The target is a YdhG-like domain-containing protein from Actinomycetes.

Target sequence: MAKFATVQDYLASLPESQREIAGELLPLIEAALPGAGAVWQGHPVWSLGPAPGSSPVCYVKAYSTYVTFGFWRGQEIADPSGRLEPGARQMAGVKLRTPADIDAEAFSTWLHAARDLEGRTAG

Starting nanobody, numbered sequentially along its chain: QWQLVESGGGLVQAGGSLRLSCTASGFTFSKLHMGWYRQTAGNEREWVAFITTRGTTIYADSVKGRFTISRDNAKNTVYLQMNSLKPEDTAVYYCAALARLSTSFSWGQGTPVTVSS

Predicted structure:
């Protein structure tokens, strides 16, 4: 049985401080990837493929003291701010502890770049 | 029962300006992220601009510097000021509302904008 049926259910379950982060982050994601979000592997994932997790672009995952906003192809994104931290394979992301950690313009640029990268290969 | 009602669309010559409005009712407007999308025949809706509950604005690259989104929470209204209009801006423009934690947009009926050369 899945713990959360929807992205909204997952986000509503978070402590207030993390809900504030998610509330500012989600409109940026939905502007670039409208309707592409689903809970997959226990947290929100935005994907271009026909099923959740197929051709995935980005994810949000809450931890005890921060929220991670990550990209499957994050190391391929031009990032003048230097805020994307590399992870496994081609992944990169940021840890967000308050809403002030969100740079709406930079994050929107990352989202559109990541969508375009995945759209070329998913297409 | 909620409603989003767009107005201000019409026919304008290239280089001209229009101001779109969208009035929301049945919502707590200050808790909504608001945006504008547009759609041409045979294509998917294209994001144009967003304004968050805190007033942060973001724009599609194709409209940056020409379009300005703003909100007036006292009037439950979001605006799109469209300057330096081009024929490629011709589309049906849709108001969109997103509650803070929702991934489900509420949509208006659309207002057509035609930019003639």
């Amino acid at each position: 049985m899945a713990k959360f049926a929807t992205v909204q259910d997952y986000l509503a379950s978070l402590p207030e401080s993390q809900r504030e982060i998610a509330g500012e982050l989600l409109p940026l994601i939905e502007a670039a990837l409208p309707g592409a979000g689903a809970v997959w592997q226990g947290h929100p994932v935005w994907s271009l493929g026909p099923a959740p997790g197929s051709s995935p672009v980005c994810y949000v995952k809450a931890y005890s003291t921060y929220v991670t906003f990550g990209f499957w192809r994050g190391q391929e994104i031009a990032d003048p701010s230097g805020r994307l931290e590399p992870g496994a394979r081609q992944m990169a992301g940021v840890k967000l502890r308050t809403p002030a950690d969100i740079d709406a313009e930079a994050f929107s640029t990352w989202l559109h770049a990541a969508r375009d990268l995945e759209g070329r290969t998913a297409g | 029962q909620w409603q989003l009602v767009e107005s201000g669309g019409g026919l304008v010559q290239a280089g001209g300006s229009l101001r779109l409005s969208c009035t929301a009712s049945g919502f707590t407007f200050s808790k909504l992220h608001m945006g504008w999308y547009r759609q041409t025949a045979g294509n998917e809706r294209e994001w144009v601009a967003f304004i968050t509950t805190r007033g942060t604005t973001i724009y599609a690259d194709s409209v940056k510097g020409r379009f300005t989104i703003s909100r007036d929470n006292a009037k439950n209204t979001v605006y799109l000021q469209m300057n330096s209009l081009k024929p490629e801006d011709t589309a049906v423009y849709y108001c969109a509302a997103l509650a803070r934690l929702s991934t489900s947009f509420s949509w208006g009926q659309g207002t057509p904008v035609t930019v003639s050369s």

All structures and effects described here are a model's predictions, plausible but unverified by measurement.

Q: Are T52K in the binder's CDR2 and T103Y in its CDR3 a gain-of-affinity pair?

A: No, predicted affinity falls sharply. Binder Thr52 only grazes target Glu24 and Pro27, while Thr103 rests against target Val7, Leu26 and Glu30. The candidate cannot be placed reliably on the target. Crowding by either larger side chain is a possible cause.

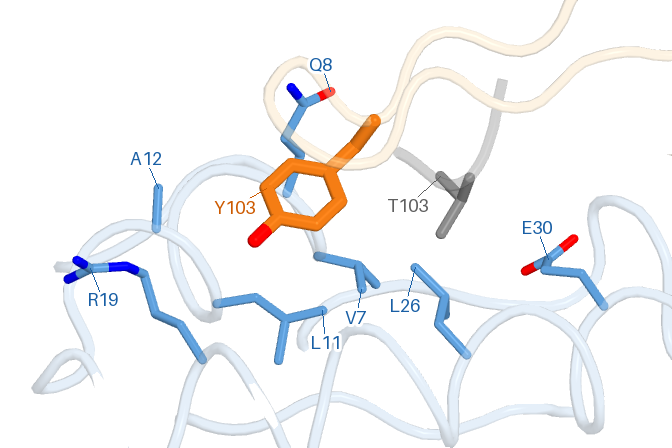
T103Y, overlaid on the parent's pose near target Val7, Leu26 and Glu30, with the old side chain gray, the new one orange and target residues blue. Dashes in these pictures mark polar contacts in a single prediction; the description keeps to bonds found in a majority of the models.

Q: S102G in CDR3: good idea or bad idea for binding?

A: Good idea, predicted affinity rises. Serine and glycine alike only brush target Gln8 and Leu26. Elsewhere, binder Thr52 gains a hydrogen bond to target Glu24 and binder Arg100 a salt bridge to target Glu16, while binder Arg54 loses its bridge to Glu24. Glycine's flexibility may let this particular binder settle differently. The candidate becomes the parent sequence.

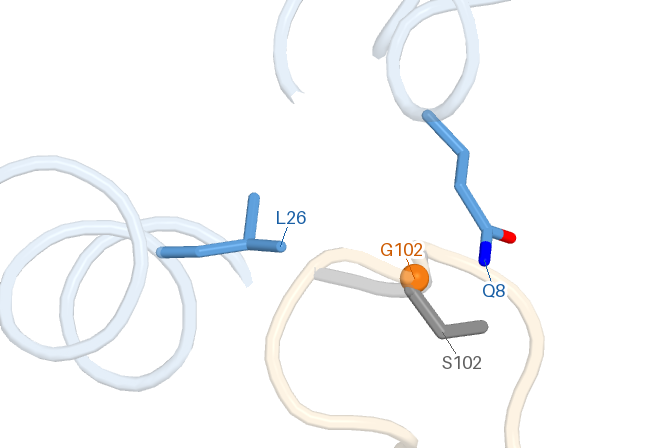
S102G beside target Gln8 and Leu26.

Q: Does R100N in CDR3 render the binder less effective?

A: No, it is predicted to bind about equally well. Binder Arg100 pairs with target Glu16 but also lies near the positive target Arg19. Neutral asparagine gives up both attraction and repulsion, which may cancel. The parent sequence keeps arginine.

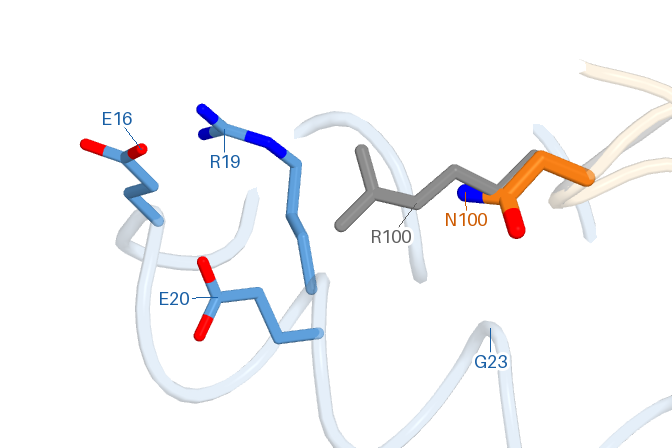
R100N near target Glu16 and Arg19.

Q: Do H33Y in CDR1 and G102S together increase affinity?

A: No, they greatly reduce modelled affinity. Tyrosine preserves histidine's hydrogen bond to the target Gly23 backbone and its contact with Pro27. Despite new contacts elsewhere, binder Thr52 lets go of target Glu24 and Pro27, a plausible cost that cannot be assigned to either replacement alone.

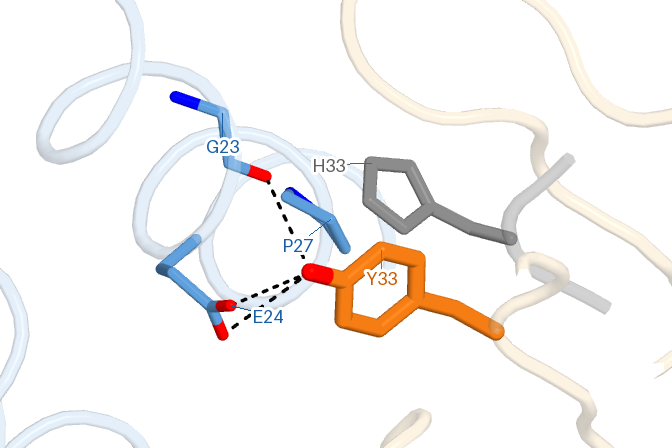
H33Y beside target Gly23, Glu24 and Pro27.

Q: I58V in CDR2 with F105L in CDR3: good or bad for binding?

A: Good, computed affinity rises. The smaller valine stays against target Leu28 but leaves Ala104, and leucine lacks phenylalanine's steady contact with target Glu30. Meanwhile binder Arg54 gains a salt bridge to target Glu20, and binder Leu98 meets target Pro27. Trimming bulk may improve the overall seating, although neither replacement is tested alone. Both enter the parent sequence.

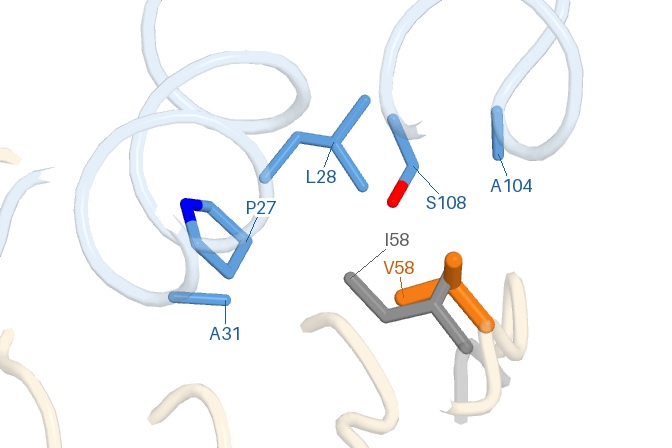
I58V near target Leu28 and Ala104.

Q: Do V58L and the CDR3 replacement L101Q make the binder less effective?

A: Yes, it is predicted to be far less effective. Binder Val58 touches target Leu28, and binder Leu101 lies against target Leu11, Ala12 and Arg19. No dependable binding arrangement emerges for the candidate. Polar glutamine may suit that largely nonpolar patch poorly, or leucine may fit badly at 58.

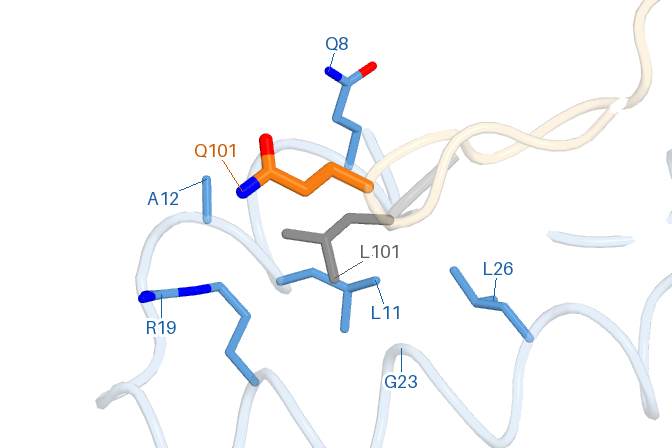
L101Q near target Leu11, Ala12 and Arg19.

Q: Are V58Y and L101Y gain-of-affinity replacements when combined?

A: No, expected affinity drops steeply. Binder Tyr58 reaches target Ala104 as well as Leu28. Binder Tyr101 trades target Ala12 for Gln8 and hydrogen-bonds to Arg19. These apparently useful contacts do not explain the loss.

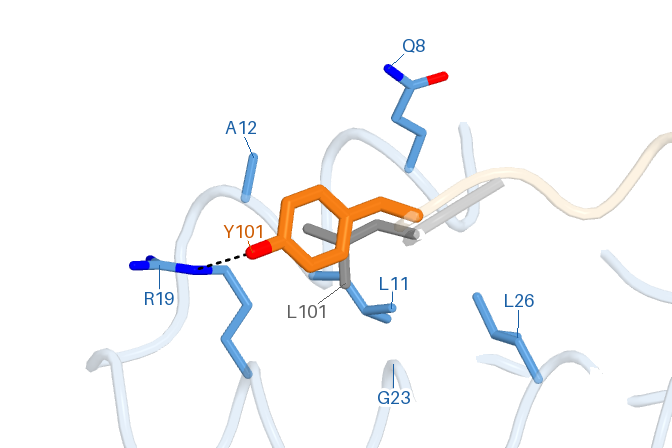
L101Y near target Gln8, Leu11 and Arg19.

Q: T56L in CDR2: good idea or bad idea?

A: Bad idea in this parent sequence; predicted binding drops sharply. Binder Thr56 hydrogen-bonds to target Glu24, which a leucine side chain cannot do, and the candidate's position on the target becomes uncertain. The bond may matter when nothing compensates for it.

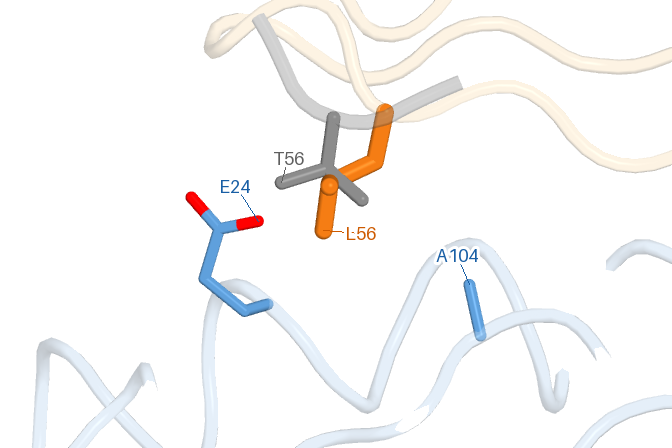
T56L near target Glu24 and Ala104.

Q: Does T53H in CDR2 weaken binding?

A: Yes, modelled binding is much weaker. Binder Thr53 only skims target Glu24, yet histidine leaves no convincing complex. Its ring may crowd the neighboring loop residues that hold this glutamate.

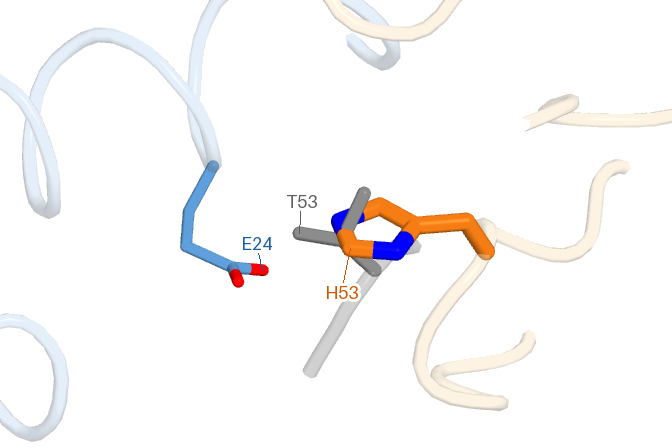
T53H beside target Glu24.

Q: Does combining H33G with T52S bring a gain in affinity?

A: No, it brings a large predicted loss. Binder His33 bonds to the target Gly23 backbone, binder Thr52 bonds to target Glu24, and both lean on target Pro27. The candidate docks unreliably, perhaps because glycine removes a whole side chain and serine, though keeping a hydroxyl, lacks threonine's methyl group.

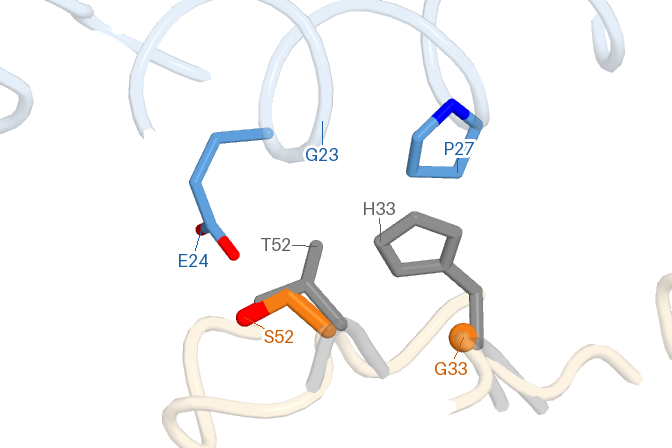
T52S and H33G, overlaid on the parent's pose near target Gly23, Glu24 and Pro27.

Q: G102Q: good or bad for binding?

A: Bad; computed affinity falls a long way. Like glycine, glutamine hardly meets target Gln8 and Leu26, but binder Thr52 and Thr56 both lose their hydrogen bonds to target Glu24. The harm seems indirect, with a CDR3 change disturbing the hold of CDR2.

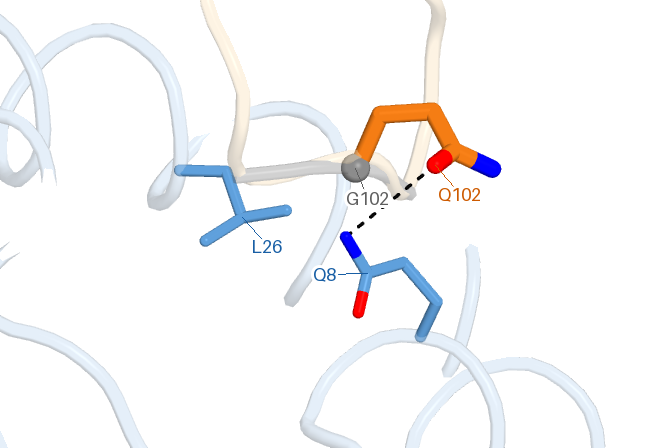
G102Q beside target Gln8 and Leu26.

Q: Do R54L and V58H, both in CDR2, render the binder less effective?

A: Yes, far less effective in the prediction, with no well-defined complex. Binder Arg54 forms a salt bridge with target Glu20 and lies along Glu24 and Pro99. Leucine cannot supply that charge, and histidine puts a polar ring where valine meets target Leu28. Either could be responsible.

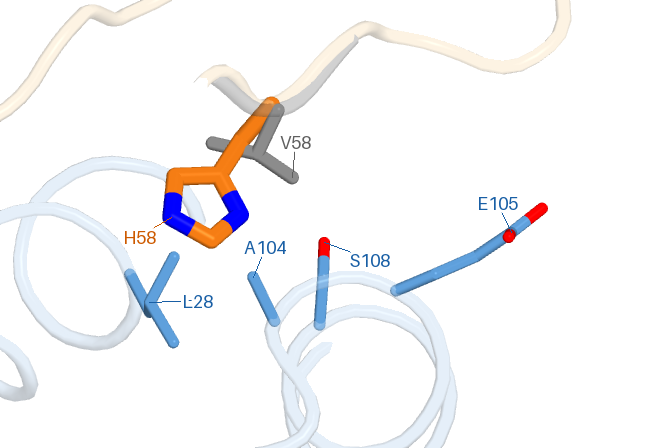
V58H, overlaid on the parent's pose near target Leu28 and Ala104.

Q: Are T52N and G102A a gain-of-affinity pair?

A: No, predicted affinity is much lower. Asparagine keeps the hydrogen bond to target Glu24 but loses threonine's close fit against Glu24 and Pro27. Binder Ala102 remains peripheral, while binder Thr56 loses its bond to the same glutamate. A looser fit around target Glu24 is a likely contributor.

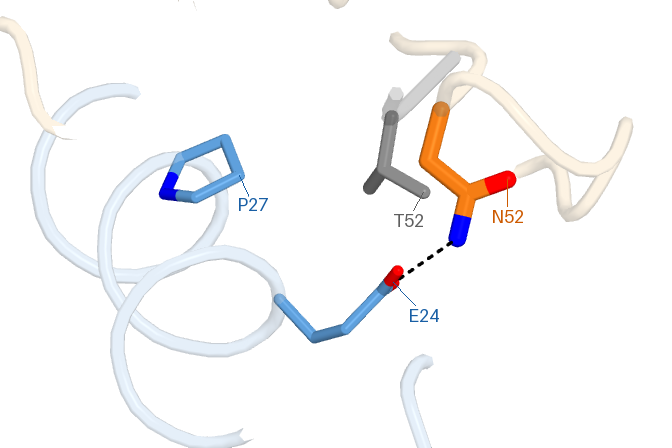
T52N beside target Glu24 and Pro27.

Q: H33Y with T52N: good idea or bad idea?

A: Bad idea; modelled binding drops heavily. Binder His33 and Thr52 together hold target Gly23, Glu24 and Pro27, and the candidate has no trustworthy placement from which to read new contacts. Both new side chains can form hydrogen bonds, so shape probably matters here too.

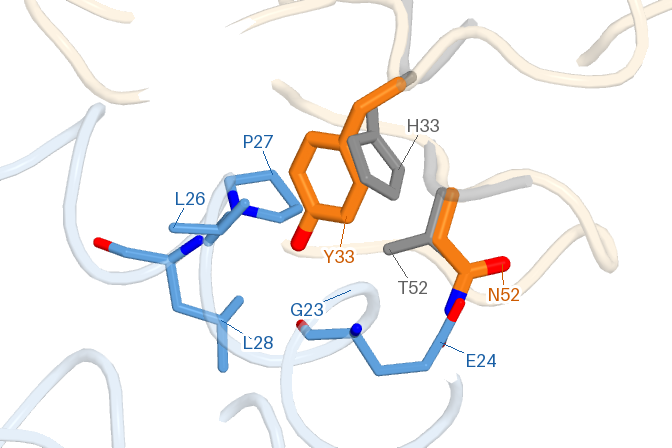
H33Y and T52N, overlaid on the parent's pose near target Gly23, Glu24 and Pro27.

Q: Do T56L and G102S together make the binder less effective?

A: No, it is predicted to be more effective. Binder Leu56 exchanges threonine's bond to target Glu24 for nonpolar contact with Ile102 and Ala104. Binder Thr53 now bonds to that glutamate through both side chain and backbone, apparently compensating, and binder His33 closes against it. Since T56L fares badly with binder Gly102, its benefit depends on Ser102, although serine's faint contacts do not explain why. Both replacements enter the parent sequence.

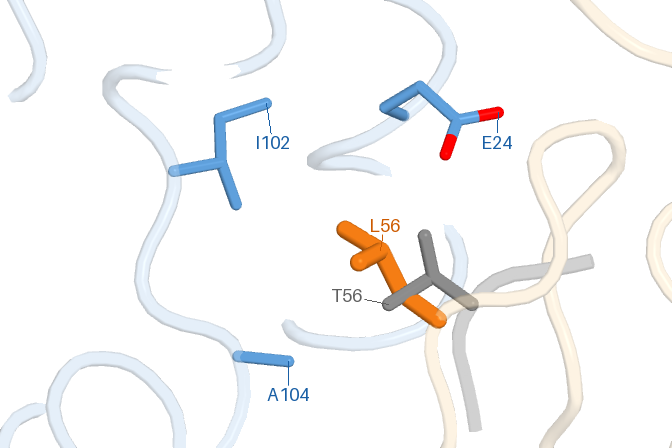
T56L near target Glu24, Ile102 and Ala104.

Q: Do F50L in CDR2 and R100K together increase affinity?

A: No, they reduce expected affinity. Leucine keeps phenylalanine's contact with target Pro27 but swaps Ala31 for Leu28, and lysine does not maintain the salt bridge to target Glu16. Binder His33 and Thr52 also disengage from target Glu24. Any of these losses may contribute.

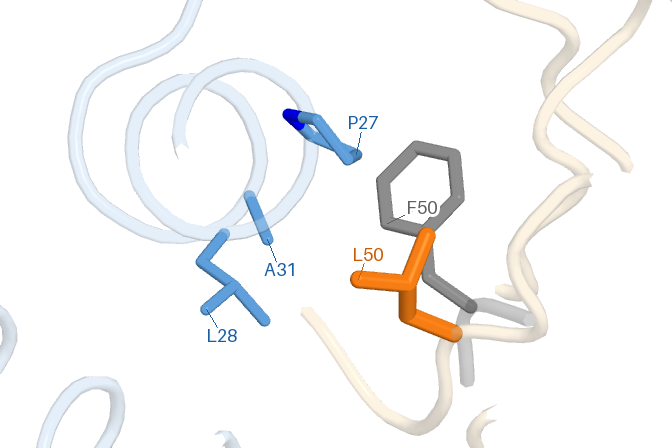
F50L near target Pro27, Leu28 and Ala31.

Q: V58E: good or bad for binding?

A: Bad; predicted binding falls sharply, and no clear docking arrangement remains. Binder Val58 offers a nonpolar surface to target Leu28. Glutamate would probably be costly to bury there, and nearby target Glu105 may repel it.

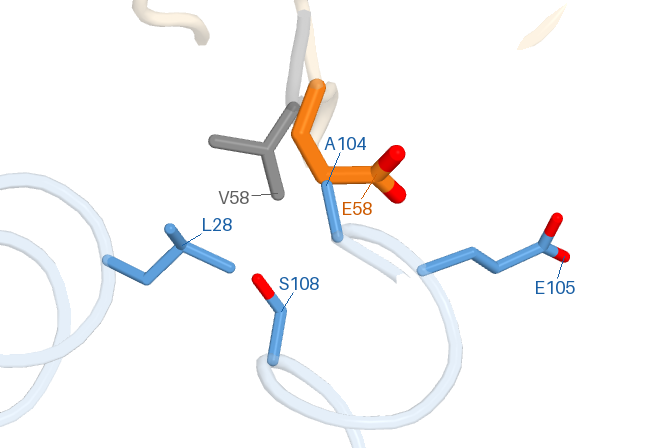
V58E near target Leu28, Ala104 and Glu105.

The best design carries T56L, I58V and F105L, with position 102 back to serine, and is predicted to bind far better than the start.

Final sequence: QWQLVESGGGLVQAGGSLRLSCTASGFTFSKLHMGWYRQTAGNEREWVAFITTRGLTVYADSVKGRFTISRDNAKNTVYLQMNSLKPEDTAVYYCAALARLSTSLSWGQGTPVTVSS

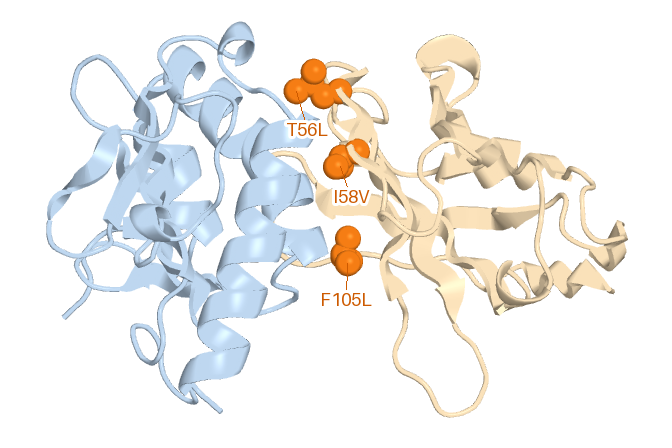
The final complex, with the target pale blue, the binder pale orange and the side chains of T56L, I58V and F105L as orange spheres.

The predictions favor a binder that surrounds target Glu24 with hydrogen bonds, here from binder Thr52, Thr53 and the Arg54 backbone, while binder His33 bonds to the target Gly23 backbone. Positive charge at binder position 54 suits target Glu20, whereas the salt bridge from binder Arg100 appears dispensable.

Around this polar center, they favor nonpolar side chains. Binder Trp47 and Phe50 cover target Ala31, with Phe50 and Leu98 against target Pro27. Binder Val58 meets target Leu28, and binder Leu101 meets target Leu11 and Ala12. Binder Leu56 reaches target Ile102 and Ala104, and is favored with serine rather than glycine at binder position 102. Binder Leu105 also touches target Glu30 in the final model.

The predictions argue against glutamate at binder position 58, histidine at 53 and glutamine at 102. Less certainly, because the evidence comes from paired replacements, they also discourage replacing binder His33, Thr52, Arg54 or Leu101, or putting a bulky ring at 58.